# Designing a nanobody against a bamboo shark adhesion-domain protein

The target is an intercellular adhesion molecule N-terminal domain-containing protein from the bamboo shark *Chiloscyllium punctatum*. The sequence used may cover only one domain, and the binder is a nanobody (VHH).

Target sequence: MDSRLTSLAECIWLFKLLFIVTATVTGLEVSIDVNPTAVEFGGSIEMNCSTTCPKPTINMEHKAGVNFIRTKGSTWYKDYFPSVQQWDLTPACSVMCISELKEKTANVTVYSK

Starting nanobody: EVQLQESGGGLVQAGGSLRLSCAASGSNIRNKLIGWYRQAPGKQREVVAVIKRSGSTMYVDSVKGRFTISRDNAKNTVYLQMNSLKPEDTAVYYCNVVPRSGKASLEWGKGTLVTVSS

In silico complex, binder last:
């Protein structure tokens, strides 16, 4: 009787350990949000790259030059374009997190009247 | 299919320099996101430096200002120039390609050992 109860407890413990390992292996997440997703040429747009990594190295690139304003948090970069001056705004955000490296892009439509 | 080989490791005194090479074959590295990684004994492998498809670079804070990653498309090779080396930089160094979403990653190579003595 006692050996069965011990084996059951060990199985439950191993099952919990498997869940913990699975949760820790769910991996790095990177999100890039753009607002608005469609912007008139000359209009304003904001782009936010964020990550689940607690101590990331973040790099966000655009085709736009130095005409944006960047603010930063510990797990996010936010770029504000007061006046869009190009037709291709494909942001790409890369995040390094310990052993992982991931990149995300977002689609932005630039239109004219 | 791209295949990568690391080289250039060795023994160097603290404050010294080494240049690591990541030679590619089977396909070119022109538009690939390539990272240098390192693994010290008993530690998790960590990302050290990245060269993006655009040519922009990223570095972990502990090496910023000391390490430089670069790409030579003519030689199909990525380099890691390591200056002002510290004993803490002692590790096996690996390069690898970051796969596009939905693609398999390359297997790790043998790496190249860097030992920095005090």

Numbering runs sequentially along each chain rather than by an antibody scheme. The target's site lies mostly on strands, mixing hydrophobic Met96 and Leu101, polar Thr57, Asn59 and Ser94, and charged Glu61, Glu100, Lys102 and Glu103. A loop contributes Ile98 and Ser99.

Each variant is built on the running best and compared with it. All structures and effects on binding come from computation, not measurement.

## Ser54→Asp

Swapped into the starting design, Ser54→Asp is predicted to impair binding. This CDR2 serine hydrogen-bonds to target Glu61. Aspartate would put one carboxylate near another, so repulsion is plausible, but the variant has no reliably modelled placement to confirm it. Serine stays.

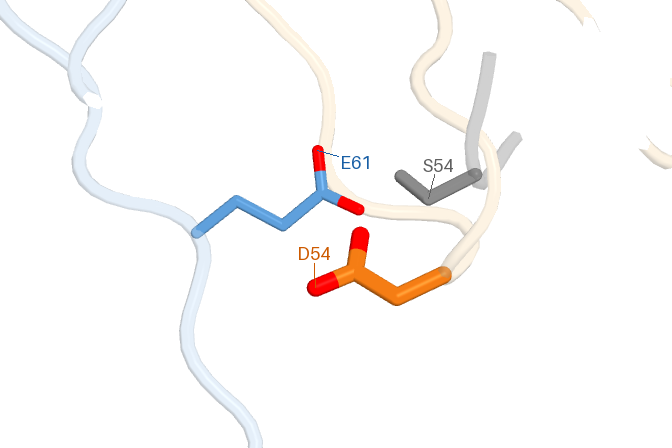
Ser54→Asp beside target Glu61, with the old side chain gray, the new one orange and the target residue blue. Throughout, dashed lines are the polar contacts of just the one model drawn; the text counts only contacts that most of the models share.

## Met58→Leu

If Met58→Leu is introduced, the predicted result is weaker binding. In CDR2, Met58 lies against target Thr57, Asn59, Ser94, Val95 and Met96. Leucine is also hydrophobic, so its shape may be the difficulty, although the new complex is too uncertain to inspect. The change is dropped.

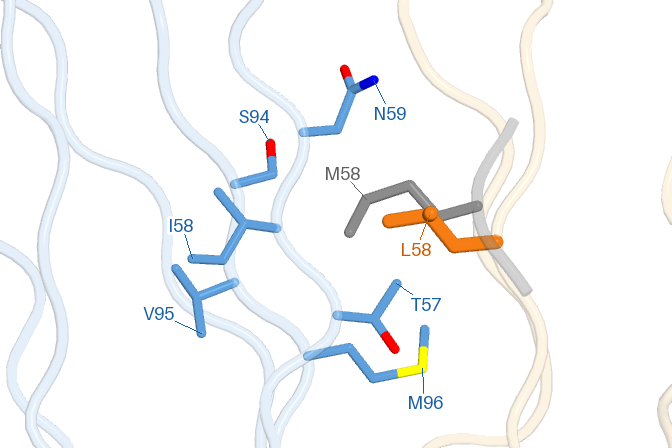
Met58→Leu among target Thr57, Ile58, Asn59, Ser94, Val95 and Met96.

## Ser54→Asp, Ser56→Asp and Tyr59→Gln

With these three CDR2 changes, predicted affinity stays about where it is. Both serines had hydrogen-bonded to target Glu61, and Tyr59 had grazed target Thr57 and Met96. Now Asp54 sits near the like charge of Glu61, while Asp56 and Gln59 find no lasting partner.

The binder also shifts, and its framework Val47 gains a backbone hydrogen bond to target Ser99. Such rearrangement may offset the losses. The starting design remains the running best.

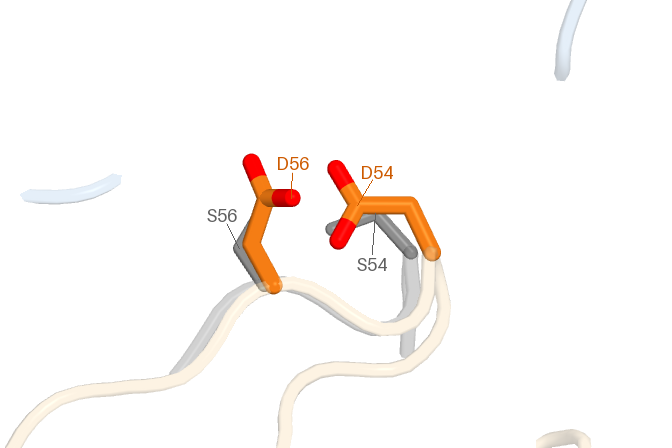
Ser54→Asp and Ser56→Asp, with the old binder laid onto the new pose.

## Ser101→Gly

Assuming the binder acquires Ser101→Gly, the complex is expected to be more stable. This CDR3 serine has no persistent target contact, and glycine only brushes target Glu103 and Lys104. Such light contacts do not explain the gain. The variant becomes the running best.

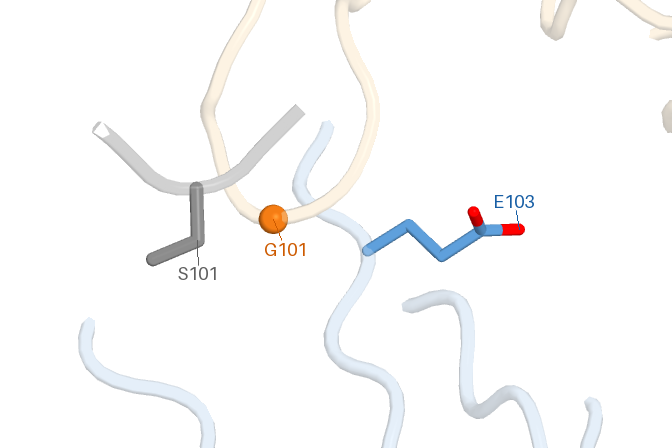
Ser101→Gly near target Glu103, with the old binder superimposed on the new pose.

## Met58→Trp

Under Met58→Trp, computed affinity falls sharply. Methionine rests against target Thr57, Ile58, Asn59, Ser94 and Met96, whereas tryptophan yields no dependable binding arrangement. Its rigid double ring is probably too bulky for this spot. The change is rejected.

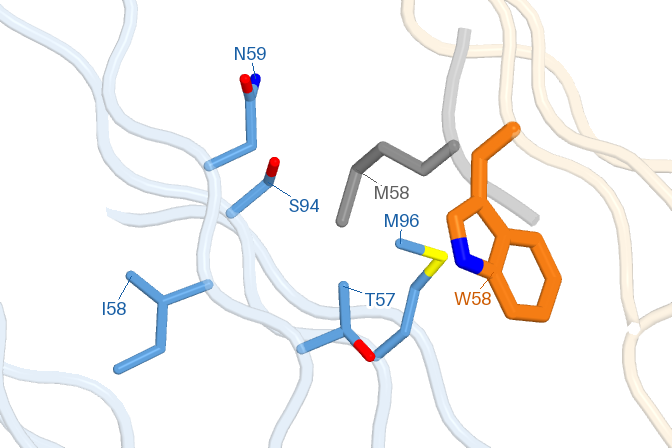
Met58→Trp among target Thr57, Ile58, Asn59, Ser94 and Met96.

## Arg53→Asn

If Arg53→Asn is applied, modelled binding stays roughly flat. This CDR2 arginine forms a salt bridge with target Glu103 in the starting design, but hardly reaches it in the running best. Asparagine has no steady contact, so there was apparently little left to lose. Arginine is retained.

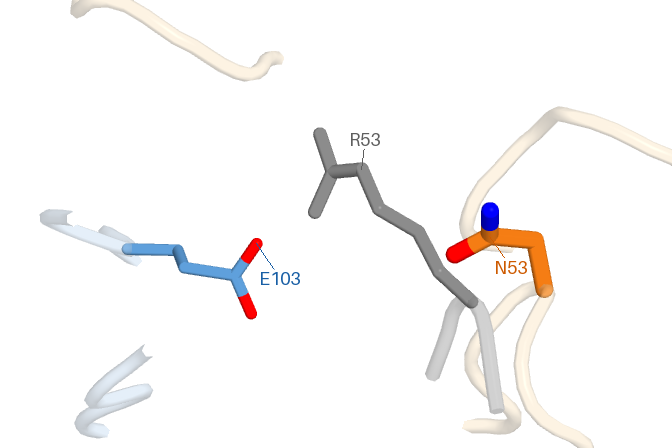
Arg53→Asn near target Glu103.

## Leu33→Tyr

Placed in the running best, Leu33→Tyr greatly boosts predicted binding. In CDR1, leucine lies against target Leu101 and Glu103. Tyrosine gives up the former but keeps the latter and adds a hydrogen bond to it. A ring tipped with a hydroxyl suits glutamate, since it can both cover the carbon chain and donate to the carboxylate.

Binder Arg100 also gains contact with target Leu101 and a backbone hydrogen bond to target Glu103. These gains seem to outweigh losses elsewhere, including the bond from binder Gln44 to target Ser99. Tyr33 is carried forward.

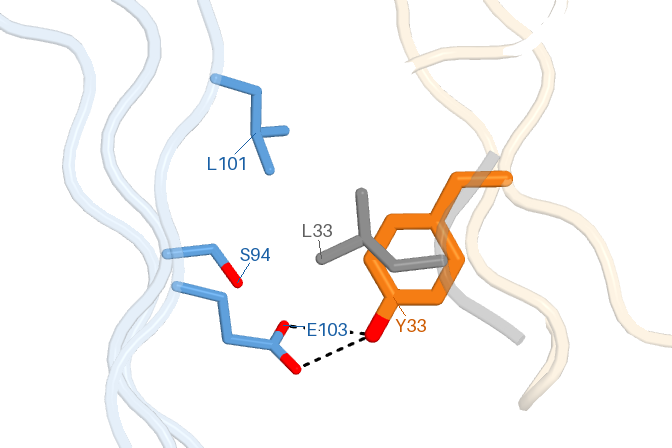
Leu33→Tyr with target Ser94, Leu101 and Glu103.

## Gly102→Met

If Gly102→Met is introduced, the prediction is impaired binding. Gly102 in CDR3 makes a backbone-to-backbone hydrogen bond with target Leu101. Methionine loses it and gains no stable contact, perhaps because a side chain prevents the close approach or backbone shape that glycine allows. Glycine stays.

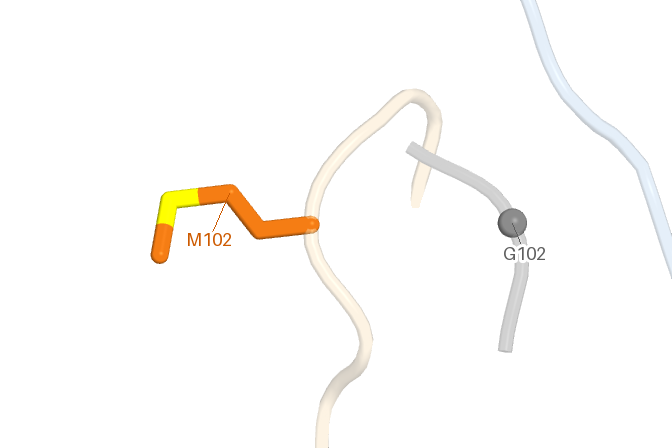
Gly102→Met, with the old binder laid onto the new pose.

## Gly102→Tyr

With Gly102→Tyr, affinity is expected to decrease. The backbone bond to target Leu101 disappears again, as do contacts from binder Arg100 to target Glu103 and from binder Lys103 to target Glu100. Two different side chains behaving alike suggest that this position has little room. The running best is unchanged.

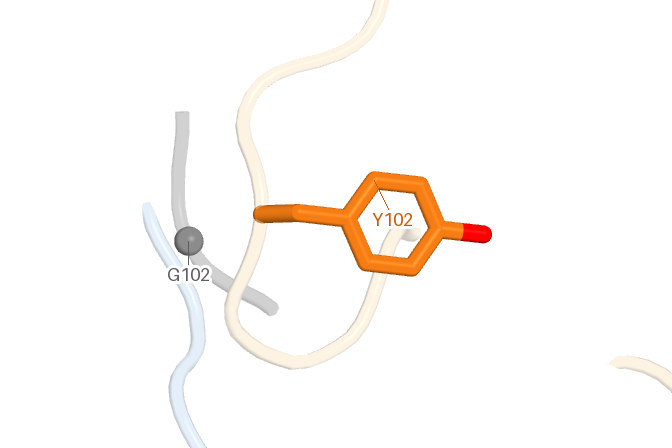
Gly102→Tyr, with the old binder superimposed on the new pose.

## Met58→Ile, Lys103→Gly and Ala104→Pro

Assuming the binder takes all three changes, the modelled complex is more stable. Of methionine's partners, binder Ile58 keeps only target Asn59 and Met96. In CDR3, Lys103 had leaned against target Glu100, and Gly103 instead hydrogen-bonds to it through the backbone. Neither alanine nor proline at binder position 104 holds the target, though proline may stiffen the loop.

No single change can be credited. All three enter the running best.

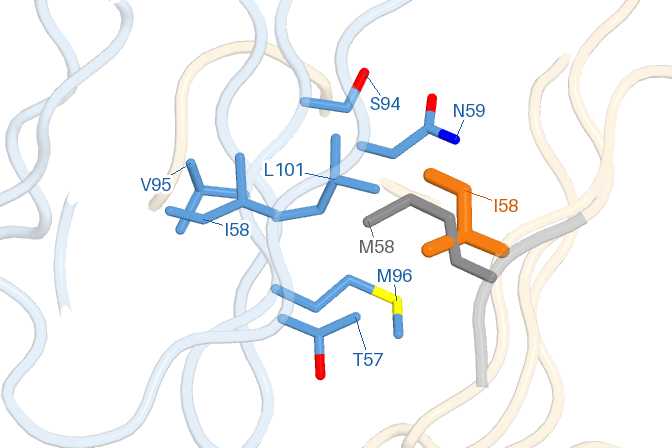
Met58→Ile among target Thr57, Ile58, Asn59, Ser94, Val95, Met96 and Leu101.

## Tyr59→Ile, Pro99→Trp and Arg100→Glu

Under these changes, predicted affinity drops steeply. Binder position 59 still skims target Thr57 and Met96, and position 99 still skims target Leu101. The new glutamate keeps arginine's backbone bond to target Glu103 but loses its contact with Leu101, and binder Gly103 loses its bond to target Glu100.

Reversing a charge near an acidic surface could be costly, as could replacing a loop-shaping proline, but the effects cannot be separated. None of the changes is kept.

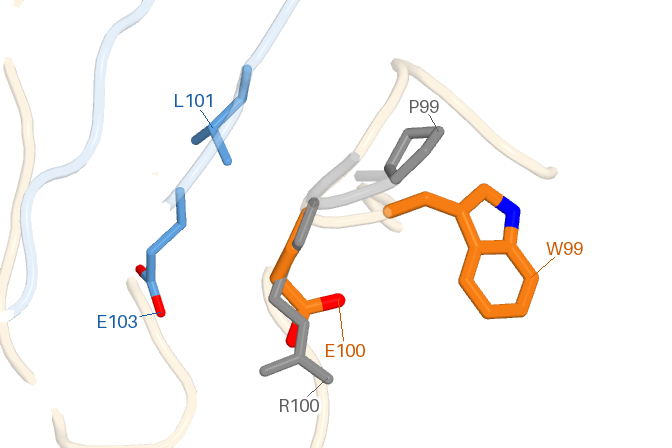
Arg100→Glu and Pro99→Trp near target Leu101 and Glu103.

## Lys52→Tyr, Gly101→Asp and Gly103→Lys

If this set is applied, computed binding goes far down. Lys52 in CDR2 hydrogen-bonds to target Asn59 and Ser94 and forms salt bridges with target Glu61 and Glu103. Tyrosine rests against the first three and still bonds to Ser94, but cannot pair charges. Binder Asp101 reaches target Lys104 and the backbone of Thr105, while binder Lys103 loses glycine's bond to target Glu100.

The binder shifts, breaking the backbone bond between its Val47 and target Ile98. The lost salt bridges are a plausible cause, though not an isolated one. The variant is discarded.

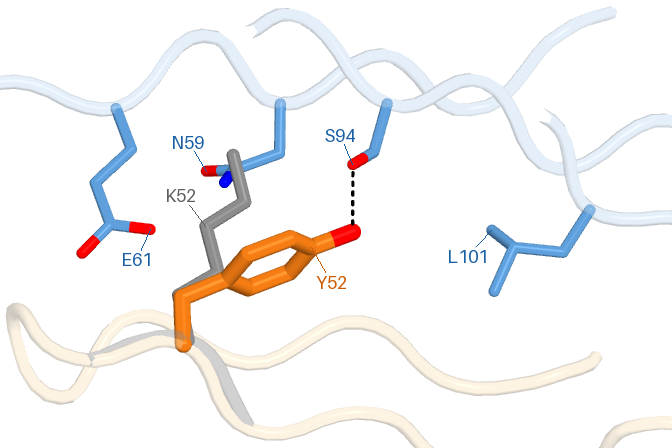
Lys52→Tyr with target Asn59, Glu61, Ser94 and Leu101, the old binder laid onto the new pose.

## Tyr33→Arg

Swapped into the running best, Tyr33→Arg is predicted to impair binding severely. Arginine might seem a natural partner for target Glu103, yet it only grazes that residue and Leu101. Tyrosine's hydrogen bond goes, along with the backbone bonds from binder Arg100 and Gly103. Opposite charge apparently cannot substitute for fit, and tyrosine stays.

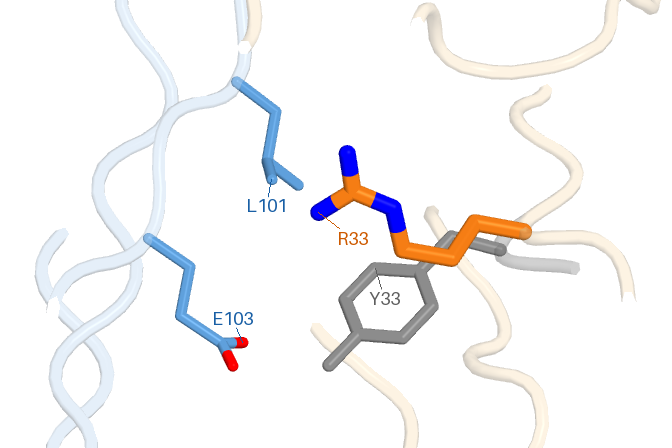
Tyr33→Arg beside target Leu101 and Glu103.

## Gly101→Thr

If Gly101→Thr is introduced, the predicted verdict is little or no change. Both residues make only glancing contact with target Leu101 and Lys102. This binder position evidently tolerates a small side chain, so the earlier gain is hard to attribute to glycine's flexibility alone. Glycine is retained.

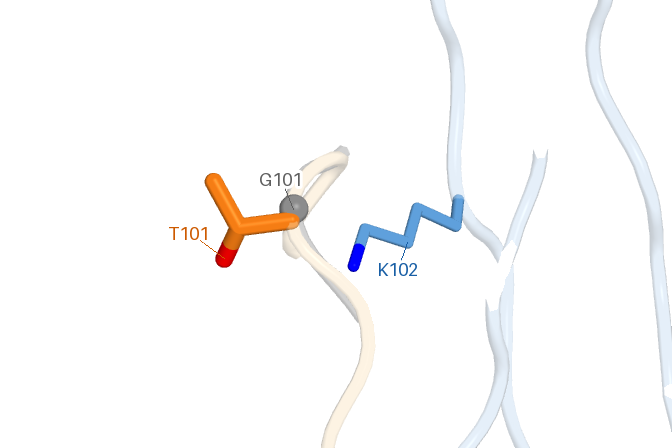
Gly101→Thr near target Lys102.

## Tyr33→His

With Tyr33→His, affinity is expected to decrease greatly. Histidine is aromatic and can hydrogen-bond, but it scarcely meets target Leu101 and Glu103, probably because it lacks tyrosine's reach. Binder Arg100 and Gly102 also lose their backbone bonds, again suggesting that Tyr33 helps seat CDR3. The change is rejected.

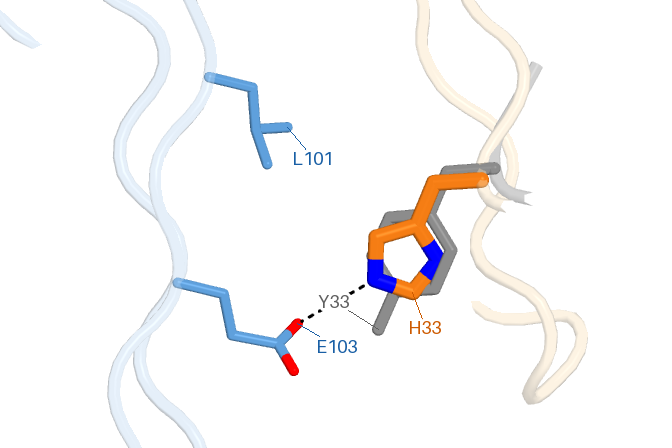
Tyr33→His beside target Leu101 and Glu103.

## Arg100→Lys

Assuming the binder acquires Arg100→Lys, the modelled complex is about as stable as before. Lysine loses the contact with target Leu101 but preserves the positive charge and the backbone bond to target Glu103. That lost contact therefore seems dispensable. Arginine remains.

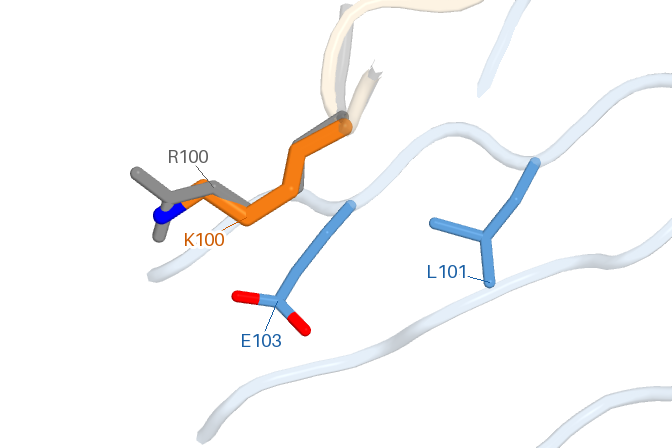
Arg100→Lys with target Leu101 and Glu103.

## Val98→Ile

Under Val98→Ile, predicted affinity moves downward. Either side chain at this CDR3 position sits against target Leu101. With isoleucine, however, binder Arg100 loses its hold on target Leu101 and Glu103, and binder Gly103 its bond to target Glu100. The extra carbon may nudge the loop away. Valine stays.

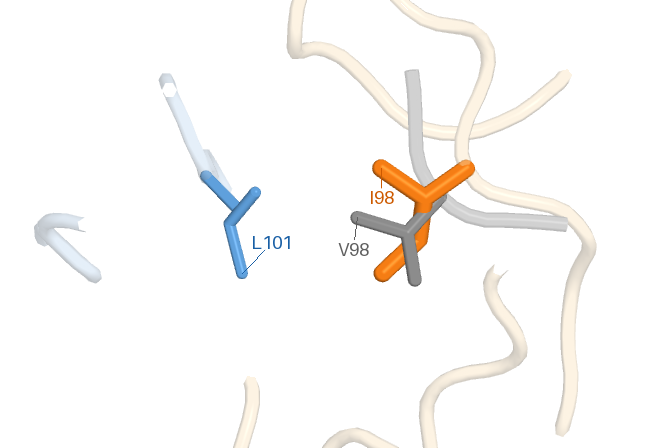
Val98→Ile against target Leu101.

## Gly103→Arg

If Gly103→Arg is applied, computed binding stays about level. Glycine's backbone bond to target Glu100 gives way to a faint contact. Either that bond matters little or charge attraction compensates for it. The change is not adopted.

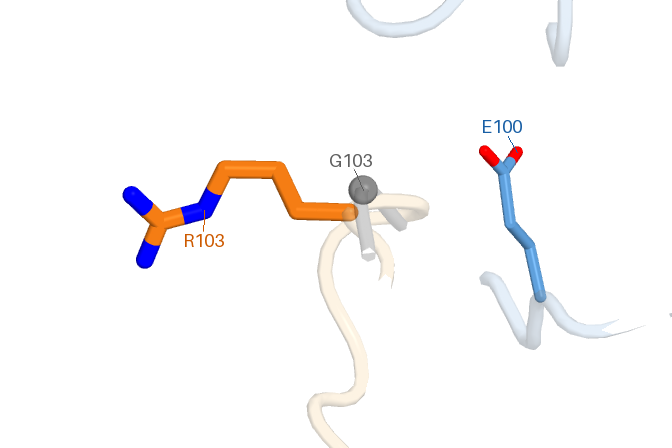
Gly103→Arg near target Glu100.

## The resulting design

The best design overall carries Leu33→Tyr, Met58→Ile, Ser101→Gly, Lys103→Gly and Ala104→Pro. It is predicted to bind far better than the start, with a confidently modelled interface.

Final nanobody: EVQLQESGGGLVQAGGSLRLSCAASGSNIRNKYIGWYRQAPGKQREVVAVIKRSGSTIYVDSVKGRFTISRDNAKNTVYLQMNSLKPEDTAVYYCNVVPRGGGPSLEWGKGTLVTVSS

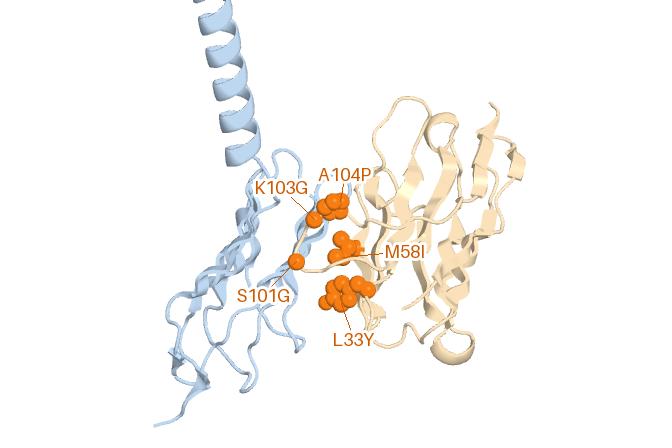
The final complex, with the target pale blue, the binder pale orange and side chains that differ from the start as orange spheres.

## What this target wants from a binder

The predictions favor well-placed partners for the target's glutamates. The clearest case is tyrosine at binder position 33, which bonds to target Glu103 and far outperforms leucine, arginine and histidine. Binder Lys52 bridges target Glu61 and Glu103, supported by a hydrogen bond from Ser56 to Glu61, though neither binder residue is tested alone.

Around target Met96 and Leu101, the models favor compact hydrophobic side chains: binder Val47, Val50, Ile58 and Val98, with isoleucine supported only in combination. Backbone hydrogen bonds from binder Val47, Arg100 and Gly102 help secure this arrangement. Position 102 favors glycine, whereas position 100 accepts lysine, 101 threonine and 103 arginine.

The predictions argue against leucine or tryptophan at binder position 58, extra bulk at 98 or 102, and aspartate introduced alone at 54. More broadly, they favor side chains that leave the CDR3 backbone paired with the target's strand.